The site on this PepSY domain-containing protein from the Parcubacteria group poses a mixed chemical problem. Its loops and short strand segments set asparagine, serine, threonine and charged arginine beside a few aliphatic side chains, so a binder must replace the hydrogen bonds of displaced water while covering small nonpolar patches.

Target sequence: MNKSRYPTVSLLELNQKLDAEAKRLVREKEEGIVKYVSKVANLNGNSRMVFKRKSGAEVTLSFRLNADGNIRLAYEKQV

Starting antibody Fv: VH: EVQLVESGGGLVQPGGSLRLSCAASEFTISDNIMSWVRQAPGKGLEWVSVILTDGKTYYADSVKGRFTISRDSSKNTLYLQMNSLRAEDTAVYYCARFGTPDGFDYWGQGTLVTVSS VL: DIQMTQPPSPLFASVGDRVTITCRASQSISNFLAWYQQKPGKAPKLLIYKASNLQSGVPSRFSGSGSETEFTLTISSLQPDDFATYYCQQNLTPLLTFGQGTKVEIK

Numbering runs sequentially along the heavy chain (HC), light chain (LC) and target. Structures and outcomes alike are computed rather than measured, with each effect resting on a model's assessment of the interface. Each variant is compared with the parent sequence, the best design up to that point.

## Variant 1: HC 54, LC 28

With HC Asp54 to His and LC Ser28 to Val, computed binding goes down. Asp54, in CDR-H2, grazes target Val9, Ser10 and Leu11, while LC Ser28 has no steady contact. The variant has no reliable pose to explain the decline, and the parent sequence stays.

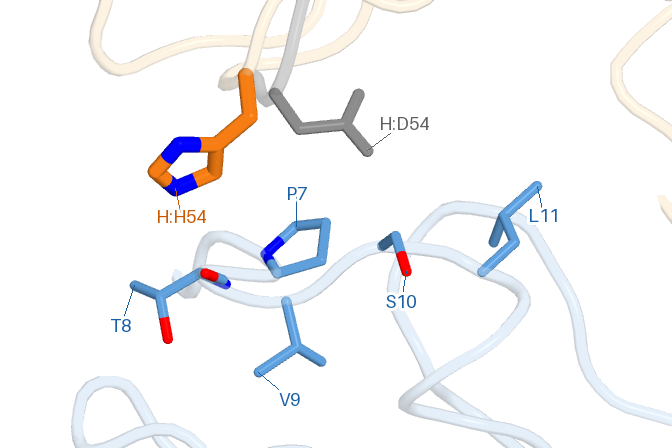
HC Asp54 to His, overlaid on the parent pose near target Pro7 to Leu11, with old side chains gray, new ones orange and target residues blue. The close-ups each come from a single predicted structure, whose polar contacts are dashed; the text follows the consensus of the predictions, so the two can differ.

## Variant 2: HC 54 and 56, LC 93

This variant combines HC Asp54 to His, HC Lys56 to Ser and LC Thr93 to Ile, and it is more likely to bind, by the model. His54 hydrogen-bonds to target Thr8 and the backbone of Thr8 and Ser10, and lies against residues 8 to 10. HC Ser56 brushes target Ser10, where lysine had no steady partner. Nearby, HC Ile33 and Thr53 gain contacts with target Thr8, while HC Leu52 loses target Leu11.

In CDR-L3, Thr93 only skimmed target Leu43. Ile93 packs against target Leu11, Ala41, Asn42 and Leu43 and forms a backbone hydrogen bond with Ala41, plausibly because a larger aliphatic group suits this patch. No edit is isolated, though variant 1 suggests that His54 may need its companions. All three carry forward.

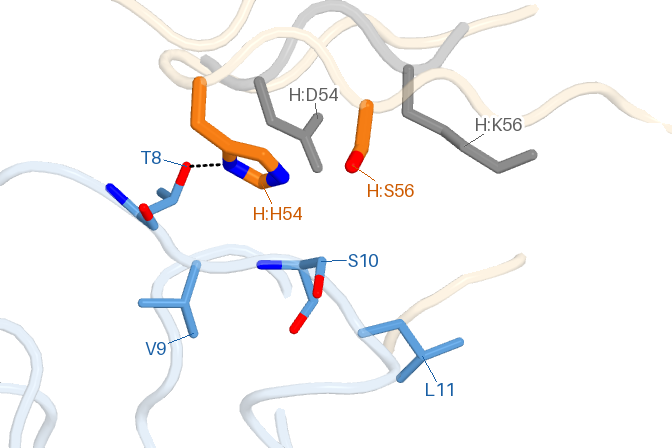
HC Asp54 to His and Lys56 to Ser beside target Thr8, Val9, Ser10 and Leu11.

## Variant 3: HC 27, LC 49

HC Phe27 to Tyr and LC Tyr49 to Arg send computed binding down. Neither original residue touches the target steadily, and the variant's placement is uncertain, so contacts offer no explanation. Both edits are dropped.

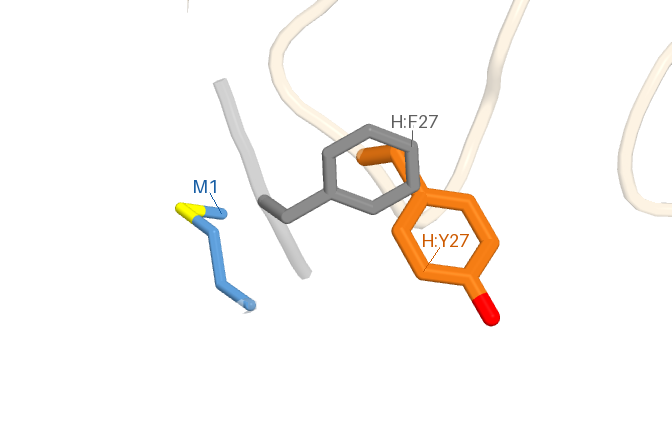
HC Phe27 to Tyr near target Met1.

## Variant 4: HC 33, LC 92

After HC Ile33 to Tyr and LC Leu92 to Tyr, computed binding falls steeply. In the parent sequence, which is retained, Ile33 fits against target Arg5, Thr8, Leu43 and Asn44, and Leu92 against target Val40. No dependable pose emerges; one or both rings may be too bulky.

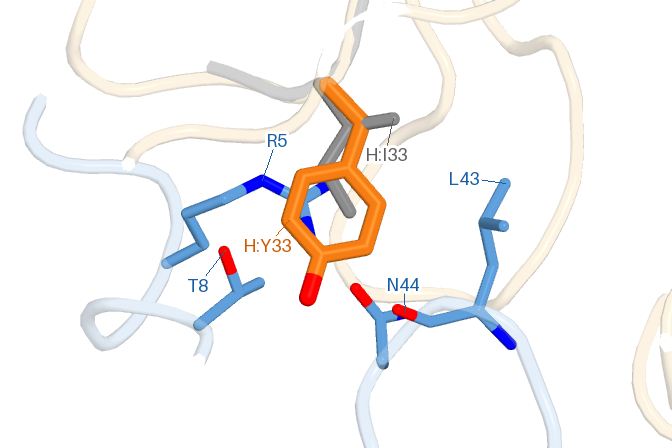
HC Ile33 to Tyr, overlaid on the parent pose near target Arg5, Thr8, Leu43 and Asn44.

## Variant 5: LC 30, 32 and 52

LC Ser30 to Ala, Phe32 to Asn and Ser52 to Lys give a design far less likely to bind, by the model. Ser30 hydrogen-bonds to target Arg48, Phe32 covers target Val40 to Asn42 plus Asn46 and Ser47, and Ser52 has no stable contact. Removing the hydroxyl and ring may explain why the model cannot place this variant, which is discarded.

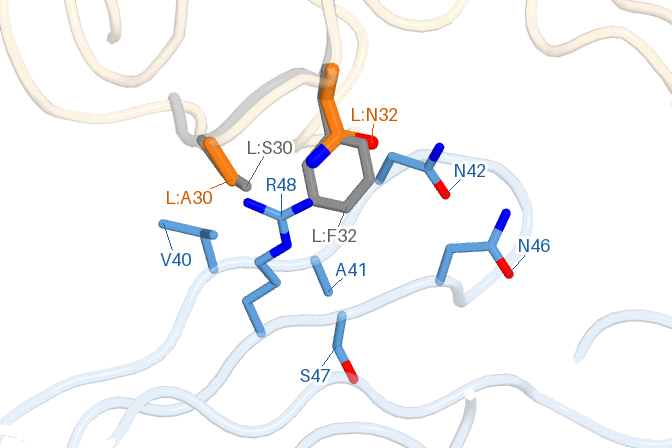
LC Phe32 to Asn and Ser30 to Ala, overlaid on the parent pose near target Val40 to Asn42 and Asn46 to Arg48.

## Variant 6: LC 30 and 31

With LC Ser30 to Asp and Asn31 to Asp, computed binding drops sharply. Both positions adjoin target Arg48, with Ser30 bonded to it and Asn31 in light contact. Acids might seem suitable, but no firm pose results. Adjacent carboxylates may repel each other, or position 30 may need serine. Neither edit is kept.

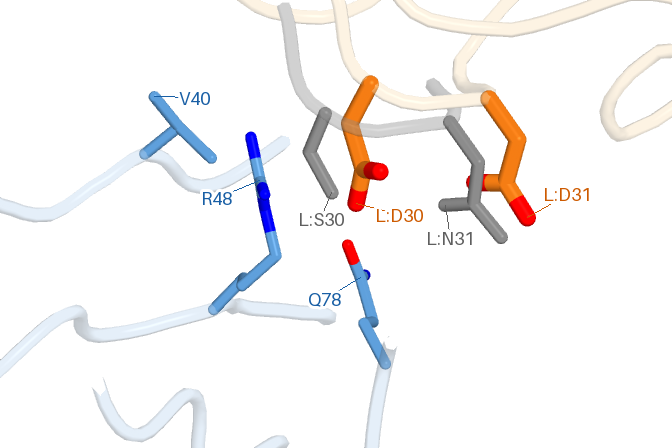
LC Ser30 to Asp and Asn31 to Asp near target Val40, Arg48 and Gln78.

## Variant 7: HC 100, LC 32 and 93

The edits are HC Thr100 to Ser, LC Phe32 to Gly and LC Ile93 to Gly, and computed binding goes far down. Thr100 rests on target Ser4 and Arg5, while Phe32 and Ile93 cover the stretch around target Ala41. Glycine removes that packing and adds flexibility, a likely reason for the unresolved pose. The parent sequence stands.

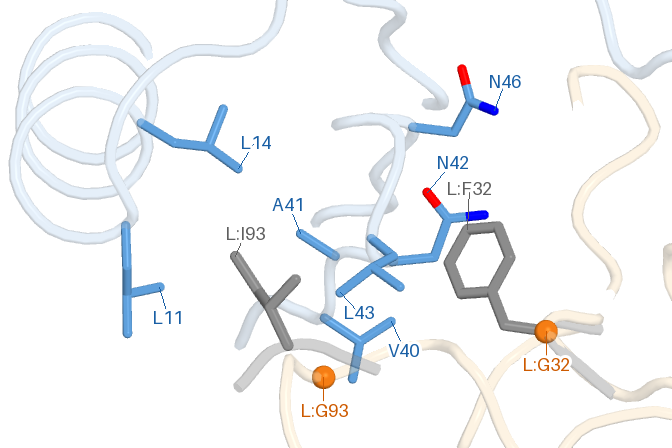
LC Phe32 to Gly and Ile93 to Gly, overlaid on the parent pose near target Leu11, Leu14, Val40 to Leu43 and Asn46.

## Variant 8: HC 54 and 56, LC 32

Combining HC His54 to Asn, HC Ser56 to Leu and LC Phe32 to Leu makes binding much less likely, by the model. Asparagine and leucine may poorly replace the flat rings at HC 54 and LC 32, and HC 56 gains bulk beside target Ser10. The pose is uncertain and the causes inseparable; nothing carries forward.

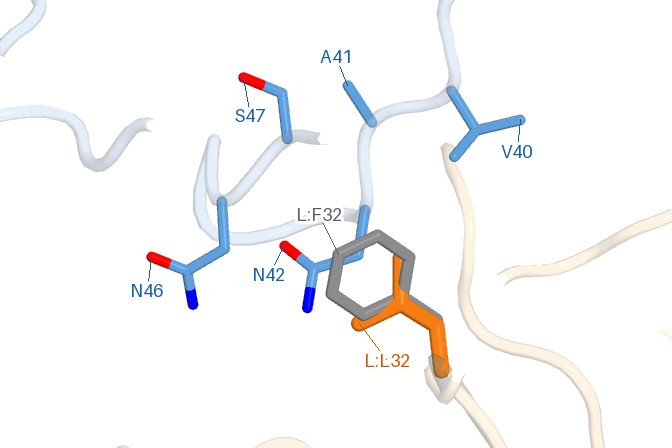
LC Phe32 to Leu, overlaid on the parent pose near target Val40 to Asn42, Asn46 and Ser47.

## Variant 9: HC 97, LC 49

HC Arg97 to Thr with LC Tyr49 to Leu lowers computed binding greatly. Neither Arg97, at the base of CDR-H3, nor framework Tyr49 holds a target contact, and the variant lacks a trustworthy pose. Any effect is presumably indirect, and the edits are dropped.

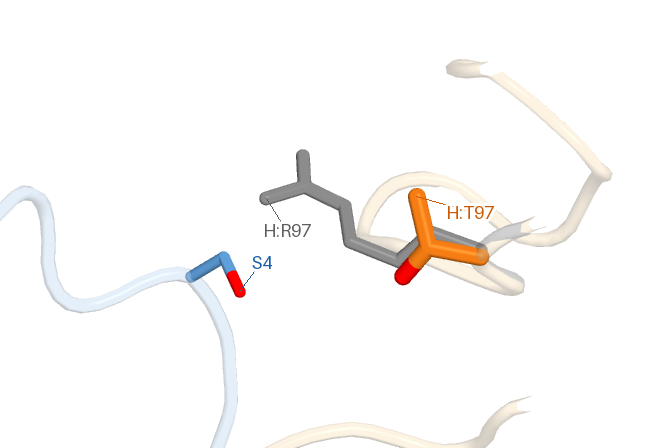
HC Arg97 to Thr, overlaid on the parent pose near target Ser4.

## Variant 10: LC 96

On changing LC Leu96 to Val, computed binding goes up. Both side chains pack against target Leu43 from CDR-L3. The gains appear elsewhere: HC Thr53 now packs on target Thr8, and the HC His54 backbone hydrogen-bonds to it. The shorter side chain may let the Fv settle more closely. Val96 joins the parent sequence.

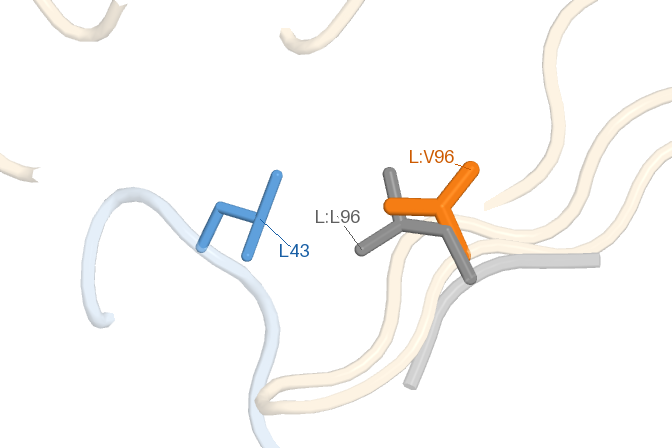
LC Leu96 to Val beside target Leu43.

## Variant 11: HC 54, LC 31 and 96

With HC His54 to Asp, LC Asn31 to Lys and LC Val96 to Leu, the design is far less likely to bind, by the model. The edits remove the histidine bonded to target Thr8 and Ser10 and undo the preceding gain. They also replace Asn31, now hydrogen-bonded to target Glu76, with a positive charge near target Arg48. Without a credible pose, any of these could contribute. The variant is set aside.

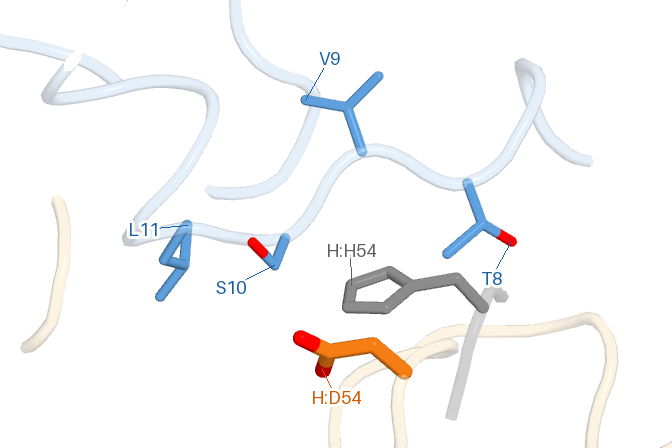
HC His54 to Asp beside target Thr8 to Leu11.

## Variant 12: HC 56

HC Ser56 to Leu alone takes computed binding far down. The light touch on target Ser10 disappears, as do HC Ile33's packing and HC Thr53's backbone-mediated hydrogen bonds at target Thr8. A bulkier side chain seems to unseat its neighbours, which could also account for variant 8. Serine stays.

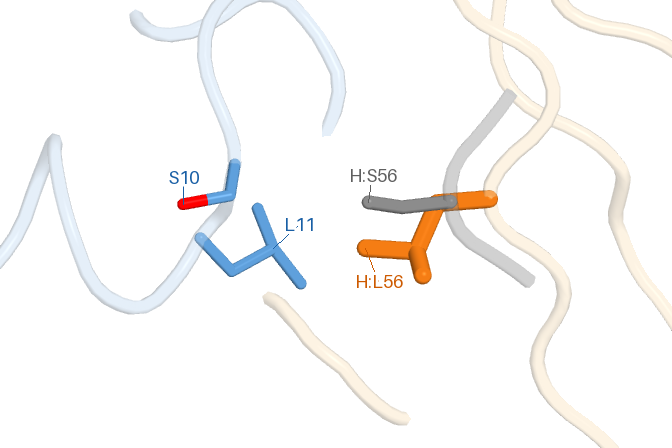
HC Ser56 to Leu near target Ser10 and Leu11.

## Variant 13: HC 97, LC 31

Computed binding rises with HC Arg97 to Met and LC Asn31 to Asp. Met97 merely grazes target Asn2. Asp31 trades the hydrogen bond to target Glu76 for a salt bridge with target Arg48, which loses its hydrogen bond to LC Ser30. Set against variant 6, this suggests that one acid at LC 31 suits the arginine better than a pair. Both edits carry forward.

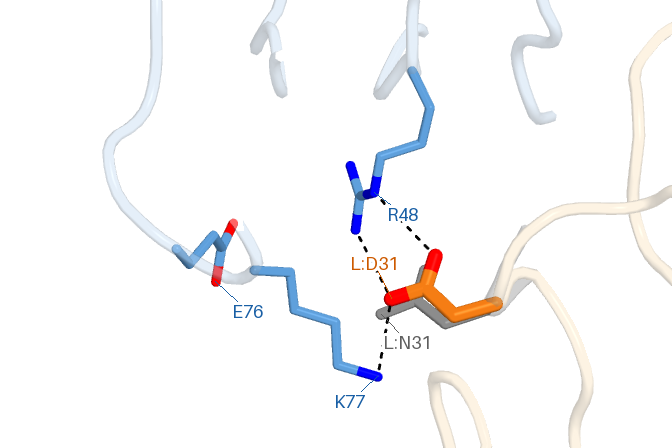
LC Asn31 to Asp near target Arg48, Glu76 and Lys77.

## Variant 14: HC 32, 33 and 53

HC Asn32 to Arg, Ile33 to Asp and Thr53 to Ile produce a large fall in computed binding. Asn32 hydrogen-bonds to target Ser4, Thr53 bonds to target Thr8, and Ile33 covers target Thr8, Leu43 and Asn44. No secure pose remains, plausibly because polar partners are removed and charge enters a packed position. The parent sequence is unchanged.

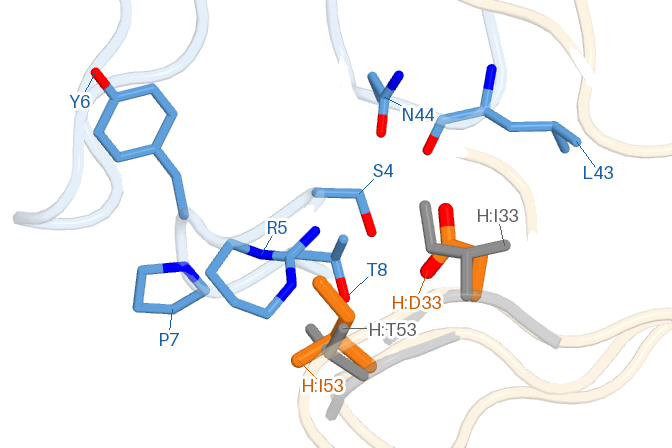
HC Thr53 to Ile and Ile33 to Asp, overlaid on the parent pose near target Ser4 to Thr8, Leu43 and Asn44.

## Variant 15: HC 97, LC 28

HC Met97 to Arg and LC Ser28 to Val leave computed binding about level. Arg97 has no steady contact, either residue at LC 28 just brushes target Val40, and HC Thr53 stops packing on target Arg5. This points to LC Asp31 as the likelier source of variant 13's gain. Neither edit is adopted.

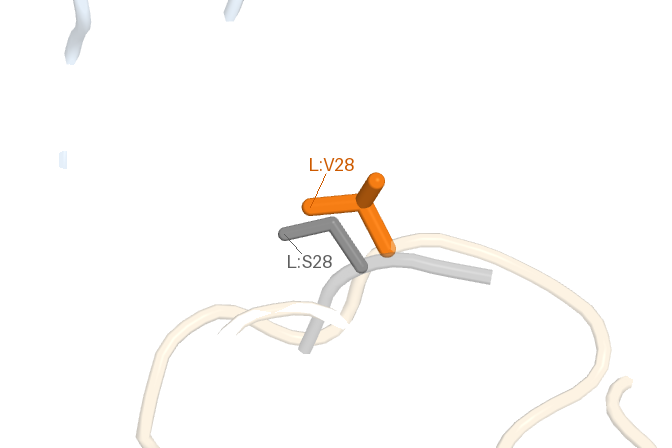
LC Ser28 to Val, with no target residue close enough to draw.

## Variant 16: HC 101, LC 28

With HC Pro101 to Ser and LC Ser28 to Val, the design is about as likely to bind, by the model. HC 101 stays clear of the target, and LC 28 remains marginal. HC Tyr106 gains packing on target Met1, while HC Thr53 loses target Arg5. The parent sequence is kept.

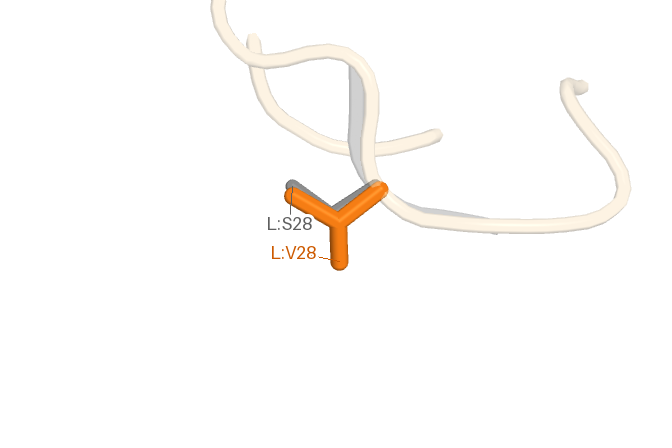
LC Ser28 to Val, shown without target residues because none lies close enough.

## Overall design and site preferences

Variant 13 is the best design, carrying HC His54, Ser56 and Met97 and LC Asp31, Ile93 and Val96. Its computed binding is far above that of the start, and its predicted interface is moderately confident.

Final sequence: VH: EVQLVESGGGLVQPGGSLRLSCAASEFTISDNIMSWVRQAPGKGLEWVSVILTHGSTYYADSVKGRFTISRDSSKNTLYLQMNSLRAEDTAVYYCAMFGTPDGFDYWGQGTLVTVSS VL: DIQMTQPPSPLFASVGDRVTITCRASQSISDFLAWYQQKPGKAPKLLIYKASNLQSGVPSRFSGSGSETEFTLTISSLQPDDFATYYCQQNLIPLVTFGQGTKVEIK

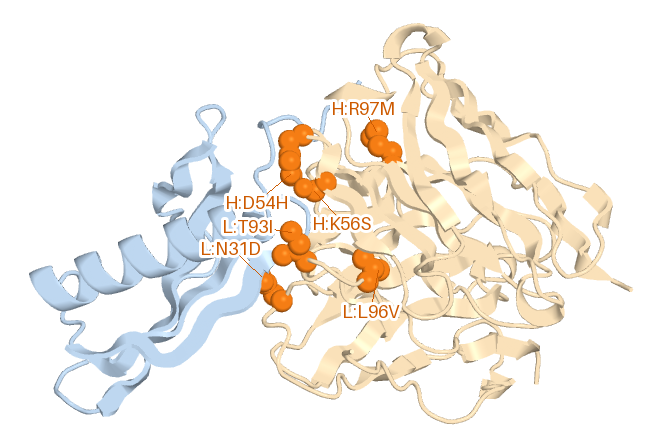
The final complex, with the target pale blue, the binder pale orange and side chains that differ from the start as orange spheres.

The predictions favor hydrogen-bonding partners along the target's polar loops: HC Asn32 for target Ser4, HC Thr53 and His54 around target Thr8, and HC Asp102 for target Asn42, Asn44 and Asn46. Around target Leu43 they favor nonpolar packing from HC Ile33 and Phe98 and LC Ile93 and Val96. They also favor an aromatic ring at LC 32 across the target's strands, one acid at LC 31 facing target Arg48, and a small serine at HC 56.

Only LC Val96 and HC Ser56 are supported by single edits; the rest is inferred from combinations and modelled contacts. The predictions argue against leucine at HC 56 and, less directly, against paired acids at LC 30 and 31, bulk or charge at HC 33, and removing the side chains of LC Phe32 and Ile93.